Engineer: What kind of surface does this minibinder cover on the bacterial ribonuclease VapC? Here are the two chains.

Target: MLILDSNTISYYFRGDPQVVPRLQALSPSDIGVPAIVEYELRYGLMRLPKAAMALRLSALQQLLRPMQSLPFDSACAMHCAEIRAKLEAAGTPIGAHDLLIAATALRHRATLVTRNVREFSRVPGLTWVDWHSQ

Starting binder: MSEEEREKEKARLQEKAFKLFEKELKKSDDKKVFHLAGLKLQFLEVGGTEEDMKRKVREIVER

This is the structural model for those sequences.
């Protein structure tokens, strides 16, 4: 299972040459969408004028529907607490939304697709890939 | 071409694109719906020509 962060899905919308071919080669059933990523995507579109928002929200729903929806459950909360405690003790806290994404990826043993390598590389046991790296 | 003429052409192309997308989305399976929805979002964000859009839709639905 691959999990995409919000920026990776935004790159897809912009026709990014590293993201588009890789996503088009995947089955949507192999892609997981954390609840926090869905929130970020929907919020980003809800800031647009009403006509532009409605068209894009409809298309986003069609895009997300065939993917796996990943709720934030009790097991995710356990991973969140562990990650946060470790990174705060090390003096290198992670952003709140990134924490929830990392916990969801660990919960499902998924590989996270992200460009935010500096943050996510600090999370113990997290498998990640940057599609824009050489 | 004036800015007004460019905006009218965008609106015309957008209308044609939505008609095509809705037609293909209604008869497509989940995998094709995923790719068509992605193409629709790219078109809304970046734009493109009618011919490029039609070709890309055909490539998705004929797979």
């Amino acid at each position: 299972m691959l999990i995409l962060d919000s920026n990776t899905i935004s790159y897809y919308f912009r026709g990014d040459p590293q993201v588009v071919p890789r996503l088009q080669a995947l089955s949507p059933s192999d892609i997981g969408v954390p609840a926090i990523v869905e929130y970020e995507l929907r919020y980003g579109l809800m800031r647009l004028p009403k006509a532009a928002m409605a068209l894009r929200l409809s298309a986003l729903q069609q895009l997300l529907r065939p993917m796996q929806s990943l709720p934030f459950d009790s097991a995710c909360a356990m991973h969140c607490a562990e990650i946060r405690a470790k990174l705060e003790a090390a003096g290198t806290p992670i952003g709140a939304h990134d924490l929830l994404i990392a916990a969801t990826a660990l919960r499902h043993r998924a590989t996270l697709v992200t460009r935010n390598v500096r943050e996510f590389s600090r999370v113990p046991g997290l498998t990640w890939v940057d599609w824009h790296s050489q | 071409m004036s800015e007004e003429e460019r905006e009218k052409e965008k609106a015309r192309l957008q209308e044609k694109a939505f008609k095509l997308f809705e037609k293909e989305l209604k008869k497509s399976d989940d995998k094709k719906v995923f790719h068509l929805a992605g193409l629709k979002l790219q078109f809304l964000e970046v734009g493109g020509t009618e011919e490029d859009m039609k070709r890309k839709v055909r490539e998705i639905v004929e797979r």

Analyst: A largely helical one, where the target's nonpolar F13, P28, I31, L55, A59, L63, P66 and M67 lie among polar Q24, R56 and Q62. The 63-residue binder meets it mainly through its second helix. Every structure and outcome we discuss is computed, with no binding measurements behind it.

Engineer: Call the best binder so far the parent. How does K40N change its affinity for the target?

Analyst: The prediction leaves it about unchanged. Lysine and asparagine both rest against target A59 from helix 2, so the charge seems dispensable here. Binder H35 gains a hydrogen bond to the backbone of target Q24, without evident benefit. The starting design remains the parent.

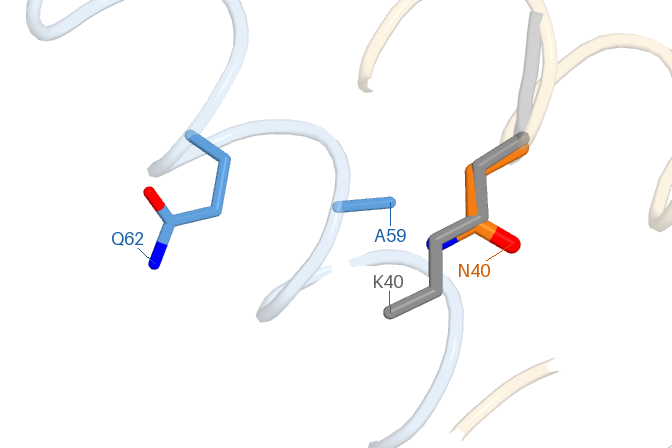
K40N beside target A59 and Q62, with the old side chain gray, the new one orange and target residues blue. The close-ups each come from a single predicted structure, whose polar contacts are dashed; the discussion ignores those that don't recur across predictions.

Engineer: Rank H35Q against the parent: which binds more strongly?

Analyst: The variant is predicted to, and becomes the parent. Glutamine, on helix 2, keeps histidine's contact with target Q24 and hydrogen bonds to its backbone, while binder F34 picks up target Y12. A flexible amide may fit better, though a similar bond appeared with K40N and brought no gain.

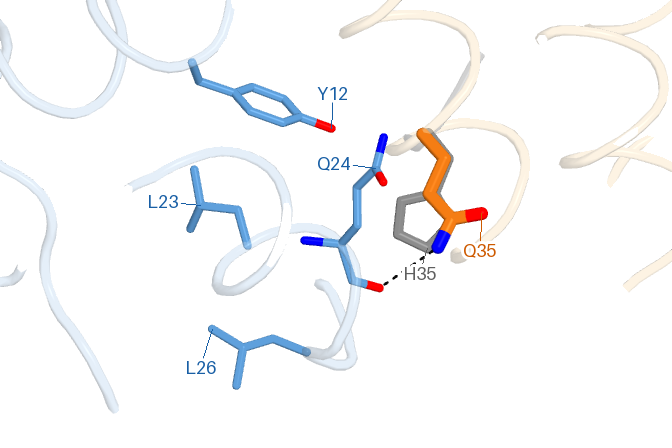
H35Q with target Y12, L23, Q24 and L26.

Engineer: Good or bad for binding: K40F/L41F?

Analyst: Good, by prediction, and both carry forward. Binder F40 still meets target A59 but gives up the lysine's hydrogen bond to target Q62. Binder F41 keeps target F13 and A59, and exchanges L63 for L45 and R56. Elsewhere, binder L25 reaches target Q62, and binder Q42 bonds to the backbone of target Y12. The rings plausibly cover this nonpolar patch more fully, but I can't divide the credit.

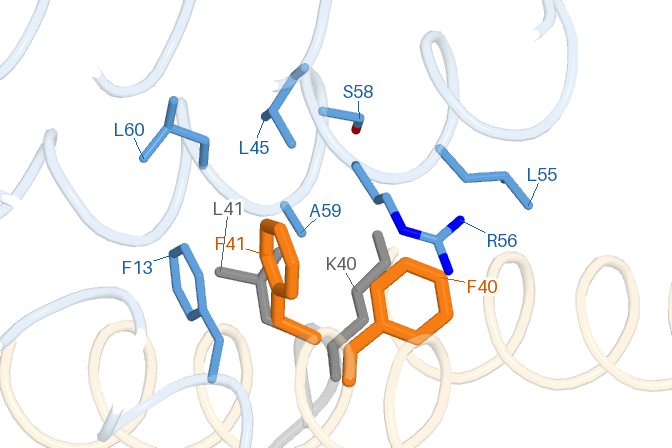
K40F/L41F among target F13, L45, L55, R56 and A59.

Engineer: Could Q14M/F34Y give a tighter hold?

Analyst: No, the modelled hold is looser. On helix 1, methionine loses the glutamine's contact with target L55. Tyrosine at 34 bonds to the backbone of target L23, but loses both the packing and the backbone hydrogen bond with target Y12. A hydroxyl may suit that greasy pocket poorly, although either mutation could be responsible.

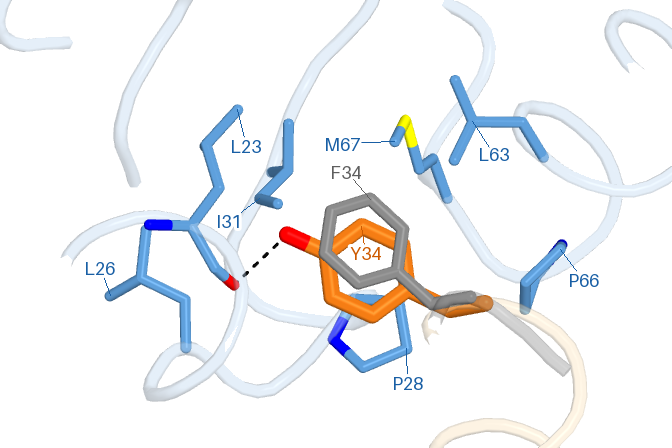
F34Y with target L23, P28, I31, L63 and M67.

Engineer: Is D30R/K31V worse at binding than the parent?

Analyst: No, it is predicted to be equivalent, and the parent stays. Arginine lies against target P66 as aspartate did, while valine only grazes target P28, where lysine packed. This end of helix 2 seems tolerant of charge changes, unless the two effects cancel.

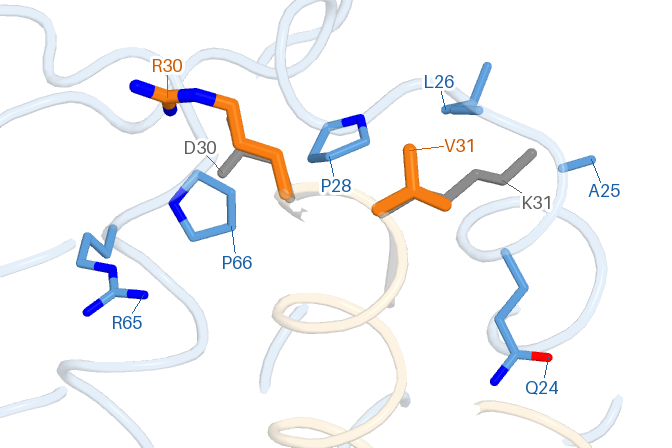
D30R/K31V near target P28 and P66.

Engineer: How does L44F change affinity?

Analyst: It is expected to lower it. Leucine, late in helix 2, touches target L55 and R56, and its backbone bonds to R56. Phenylalanine keeps only the R56 packing. Binder E45 also loses its salt bridge to target R56, and binder A37 leaves target Q62. The larger ring may shift how the helix sits.

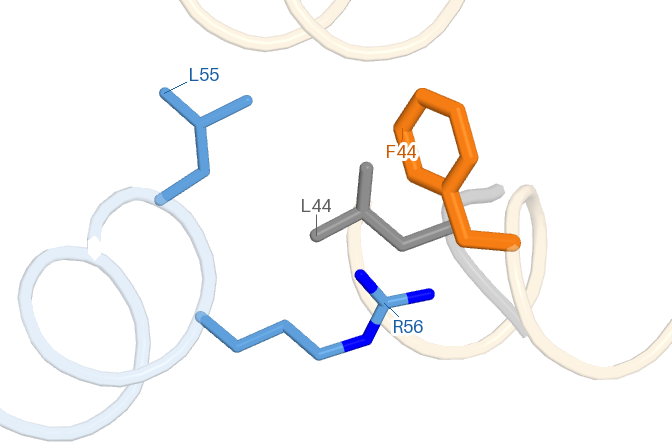
L44F beside target L55 and R56.

Engineer: Which binds more strongly, K31N/F41W or the parent?

Analyst: The parent, by a wide predicted margin. Asparagine hardly reaches target P28. Tryptophan keeps all the phenylalanine's partners and adds target L60, but binder V46 loses target R14. Since weakening the P28 contact was tolerated earlier, I suspect tryptophan is too bulky. Touching more residues need not mean fitting better.

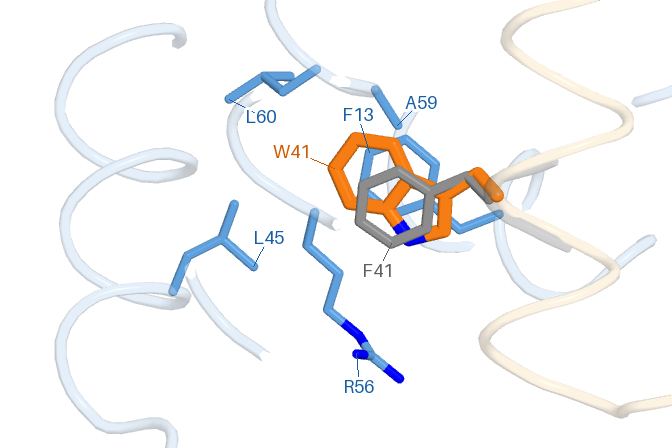
F41W among target F13, L45, R56, A59 and L60.

Engineer: Is G38L/Q42D good or bad for binding?

Analyst: Very bad, in the prediction. In the parent's helix 2, G38 just brushes target Y12 and L63, while Q42 bonds to the target's Y12 backbone and lies against its F13 and G15. The variant cannot be placed reliably, so its contacts are unknown. Leucine may lack room where glycine sat, and aspartate cannot donate a side-chain hydrogen bond as glutamine can, but both explanations are inferences.

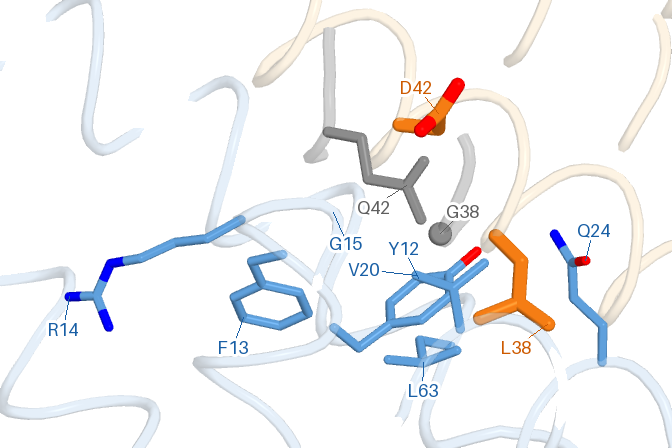
G38L/Q42D with target Y12, F13, G15 and L63.

Engineer: Could V33I tighten the hold?

Analyst: No, the computed hold stays similar, so valine remains. Both branched side chains lean on target P66 from helix 2, and the extra carbon finds no new partner.

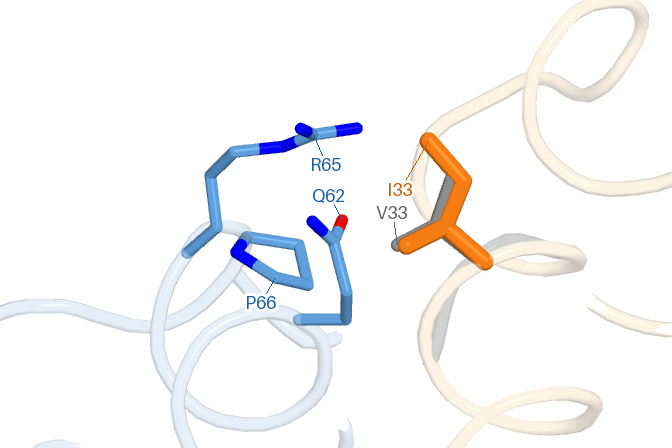
V33I near target Q62, R65 and P66.

Engineer: Is F18I/F34S a worse binder than the parent?

Analyst: Yes, it is predicted to be worse. Isoleucine preserves helix 1's contact with target L55. Binder F34, however, nestles among target Y12, L23, P28, I31, L63 and M67, and serine retains only P28. The hydrogen bonds from binder positions 34 and 42 to target Y12 disappear, and binder V33 leaves target P66. An emptied hydrophobic pocket is the likely cause.

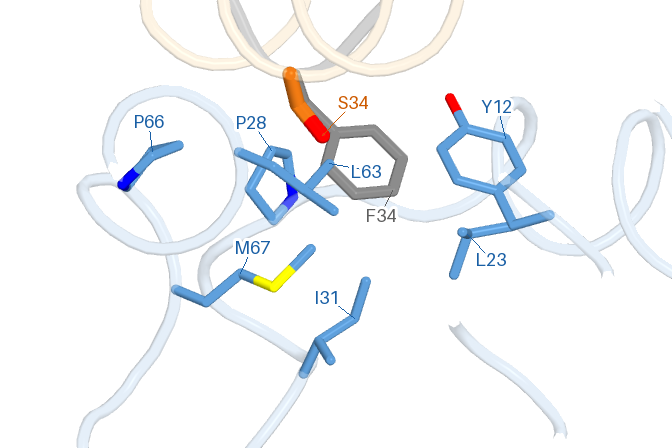
F34S with target Y12, L23, P28, I31, L63 and M67.

Engineer: What does F41V do to affinity?

Analyst: Probably lowers it, going by the prediction. Valine reaches target F13 and A59 but falls short of L45 and R56, and binder E45 loses its salt bridge. As a lone mutation, this is direct evidence that the modelled interface benefits from phenylalanine here.

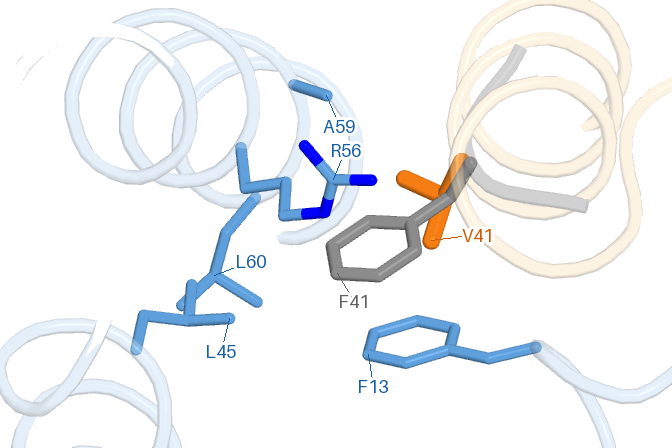
F41V facing target F13, L45, R56 and A59.

Engineer: Rank L44W against the parent.

Analyst: The parent is predicted to bind more strongly. Tryptophan trades target L55 for L48. It still touches target R56, but the backbone hydrogen bond to that residue goes, as does the salt bridge from binder E45. This echoes L44F and suggests that aromatic bulk fits poorly here.

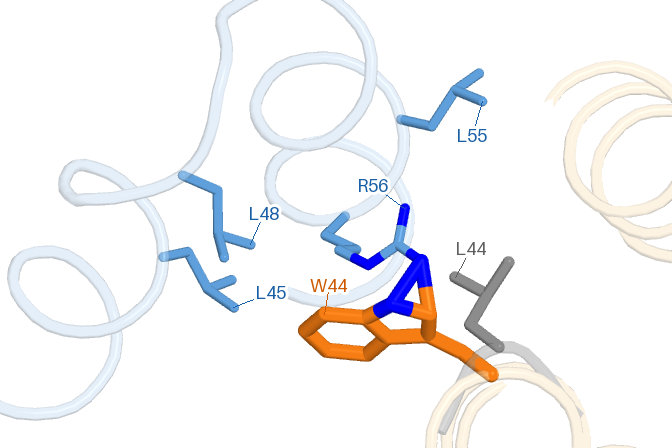
L44W near target L48, L55 and R56.

Engineer: Good or bad: F34W/L44W?

Analyst: Bad, with a large predicted drop. Binder W34 loses target Y12 and L23, instead touching P66 and bonding to the backbone of L63. Binder K31 leaves target P28, and binder V33 moves from target P66 to Q62. Both polar links to target R56 are again missing. The drop exceeds that of L44W alone, suggesting the bigger ring at 34 adds its own cost.

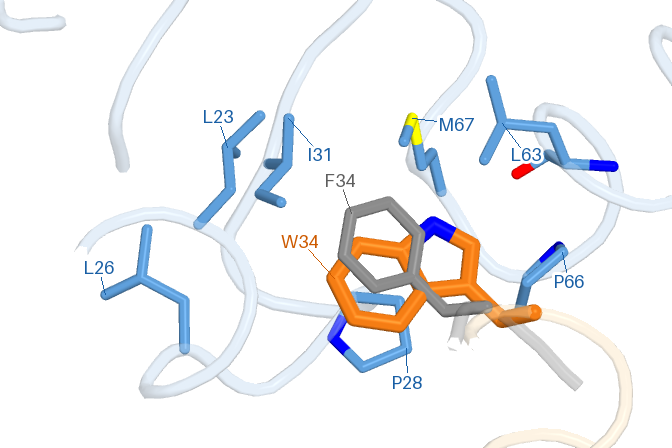
F34W among target P28, I31, L63, P66 and M67.

Engineer: Could Q35Y/Q42Y grip the target more tightly?

Analyst: No, a looser grip is expected. Binder Y35 packs against target Q24 and bonds to its backbone. Binder Y42 adds target R14 but gives up the bond to the target's Y12 backbone, and binder K31 loses target P28. The missing bond may matter, though neither tyrosine is tested alone.

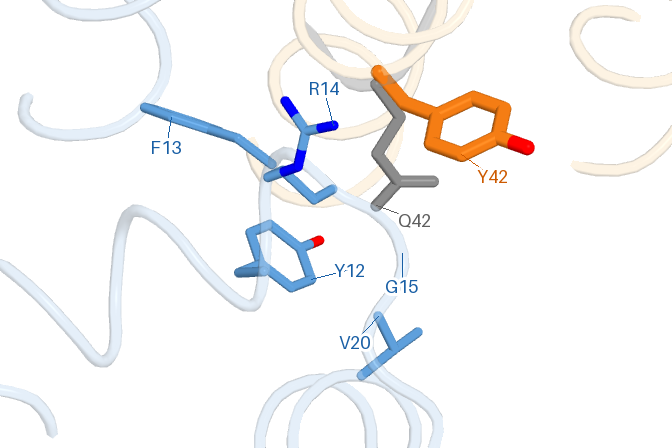
Q42Y beside target Y12, F13, R14 and G15.

Engineer: Does F21A/F41L bind worse than the parent?

Analyst: Yes, far worse by prediction. Leucine at 41 returns to target L63 and lets go of L45 and R56. Binder E45 loses its salt bridge and touches target R14, while binder F40 gains target L55. Neither residue at 21, on helix 1, contacts the target steadily. Removing that ring might weaken the binder's own packing, compounding the smaller side chain at 41.

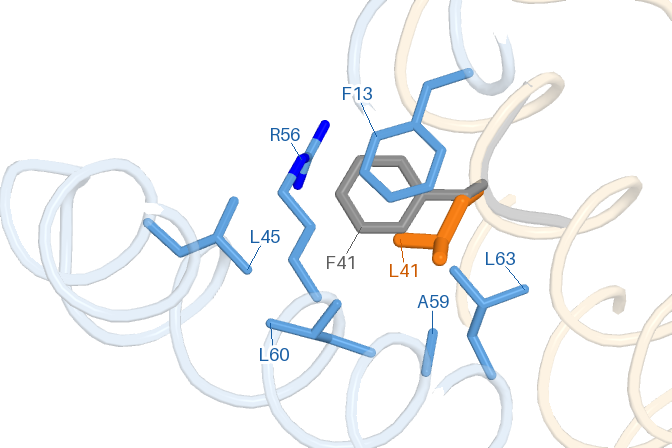
F41L with target F13, L45, R56, A59 and L63.

Engineer: How does F40L/E45D change affinity?

Analyst: The predicted affinity falls. Leucine still meets target A59, and aspartate keeps the salt bridge to target R56 but loses the glutamate's packing against target F13. So the bridge alone seems insufficient. The shorter acid, the missing ring or both could account for the loss.

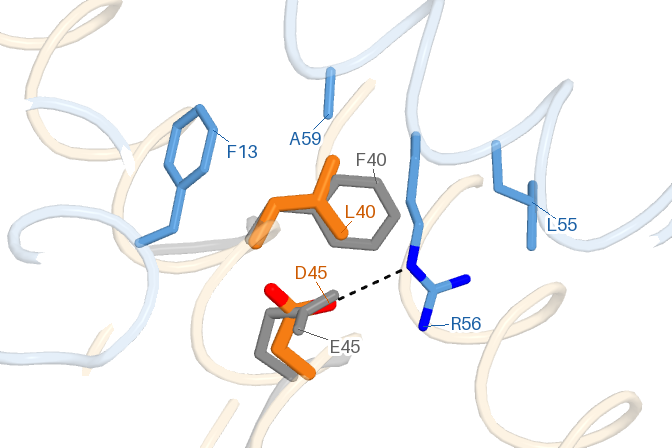
F40L/E45D near target F13, L55, R56 and A59.

Engineer: Which is the stronger binder, F18G or the parent?

Analyst: Neither; they look equivalent in the prediction, and the parent is kept. Glycine gives up the ring's contact with target L55, so that contact from helix 1 appears to contribute little.

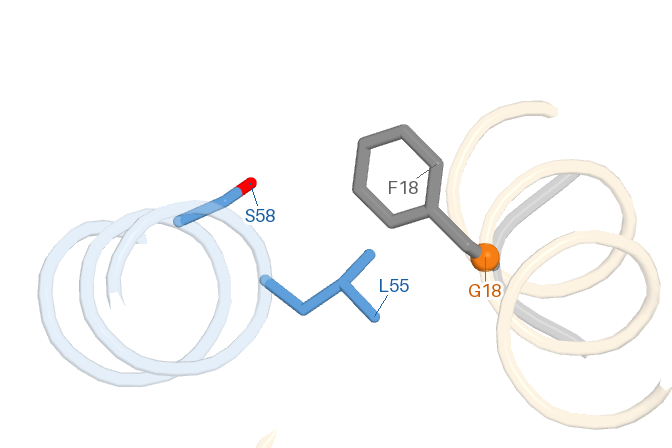
F18G beside target L55 and S58.

Engineer: Good or bad for binding: L25V/M53F?

Analyst: Good, with a large predicted gain, and both are kept. Valine on helix 1 touches target Q62 as leucine did, and position 53, on helix 3, has no stable target contact before or after. Binder V33 gains target Q62 as binder A37 loses it, and binder Q42 adds a backbone-to-backbone bond with target F13. Binder F41 loses target L45, and binder L44 its bond to target R56. These shifts don't explain so large a gain. Better packing inside the binder is one possibility.

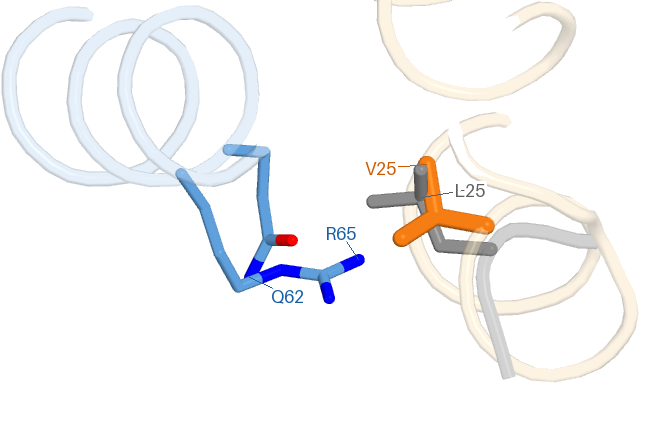
L25V near target Q62 and R65.

Engineer: Which design is best overall?

Analyst: That one, carrying L25V/H35Q/K40F/L41F/M53F. It is predicted to bind far better than the start, with a confidently modelled interface.

Final binder: MSEEEREKEKARLQEKAFKLFEKEVKKSDDKKVFQLAGLFFQFLEVGGTEEDFKRKVREIVER

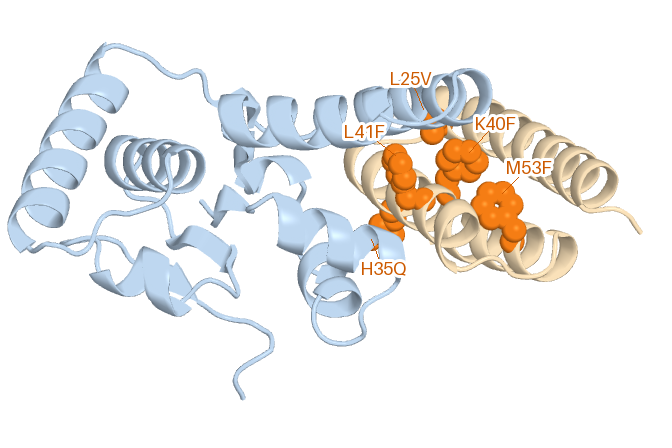
The final complex, with the target pale blue, the binder pale orange and side chains that differ from the start as orange spheres.

Engineer: So what does this target want from a binder?

Analyst: The predictions favor a helix anchored by two phenylalanines: F34 in the target's pocket of Y12, L23, P28, I31, L63 and M67, and F41 against target F13, R56 and A59. Variants with smaller or larger residues at either position all fare worse. At binder position 44 they favor leucine over aromatic rings, and at 35 glutamine over histidine.

Paired mutations give less certain support for binder Q42, which bonds to the target's backbone, for F40 with E45, and for V25 with F53. Binder positions 18, 30, 31 and 33 appear more forgiving. Above all, the predictions argue against tryptophan at the anchors, shrinking F21 and F41 together, and combining a bulky residue at 38 with an acid at 42.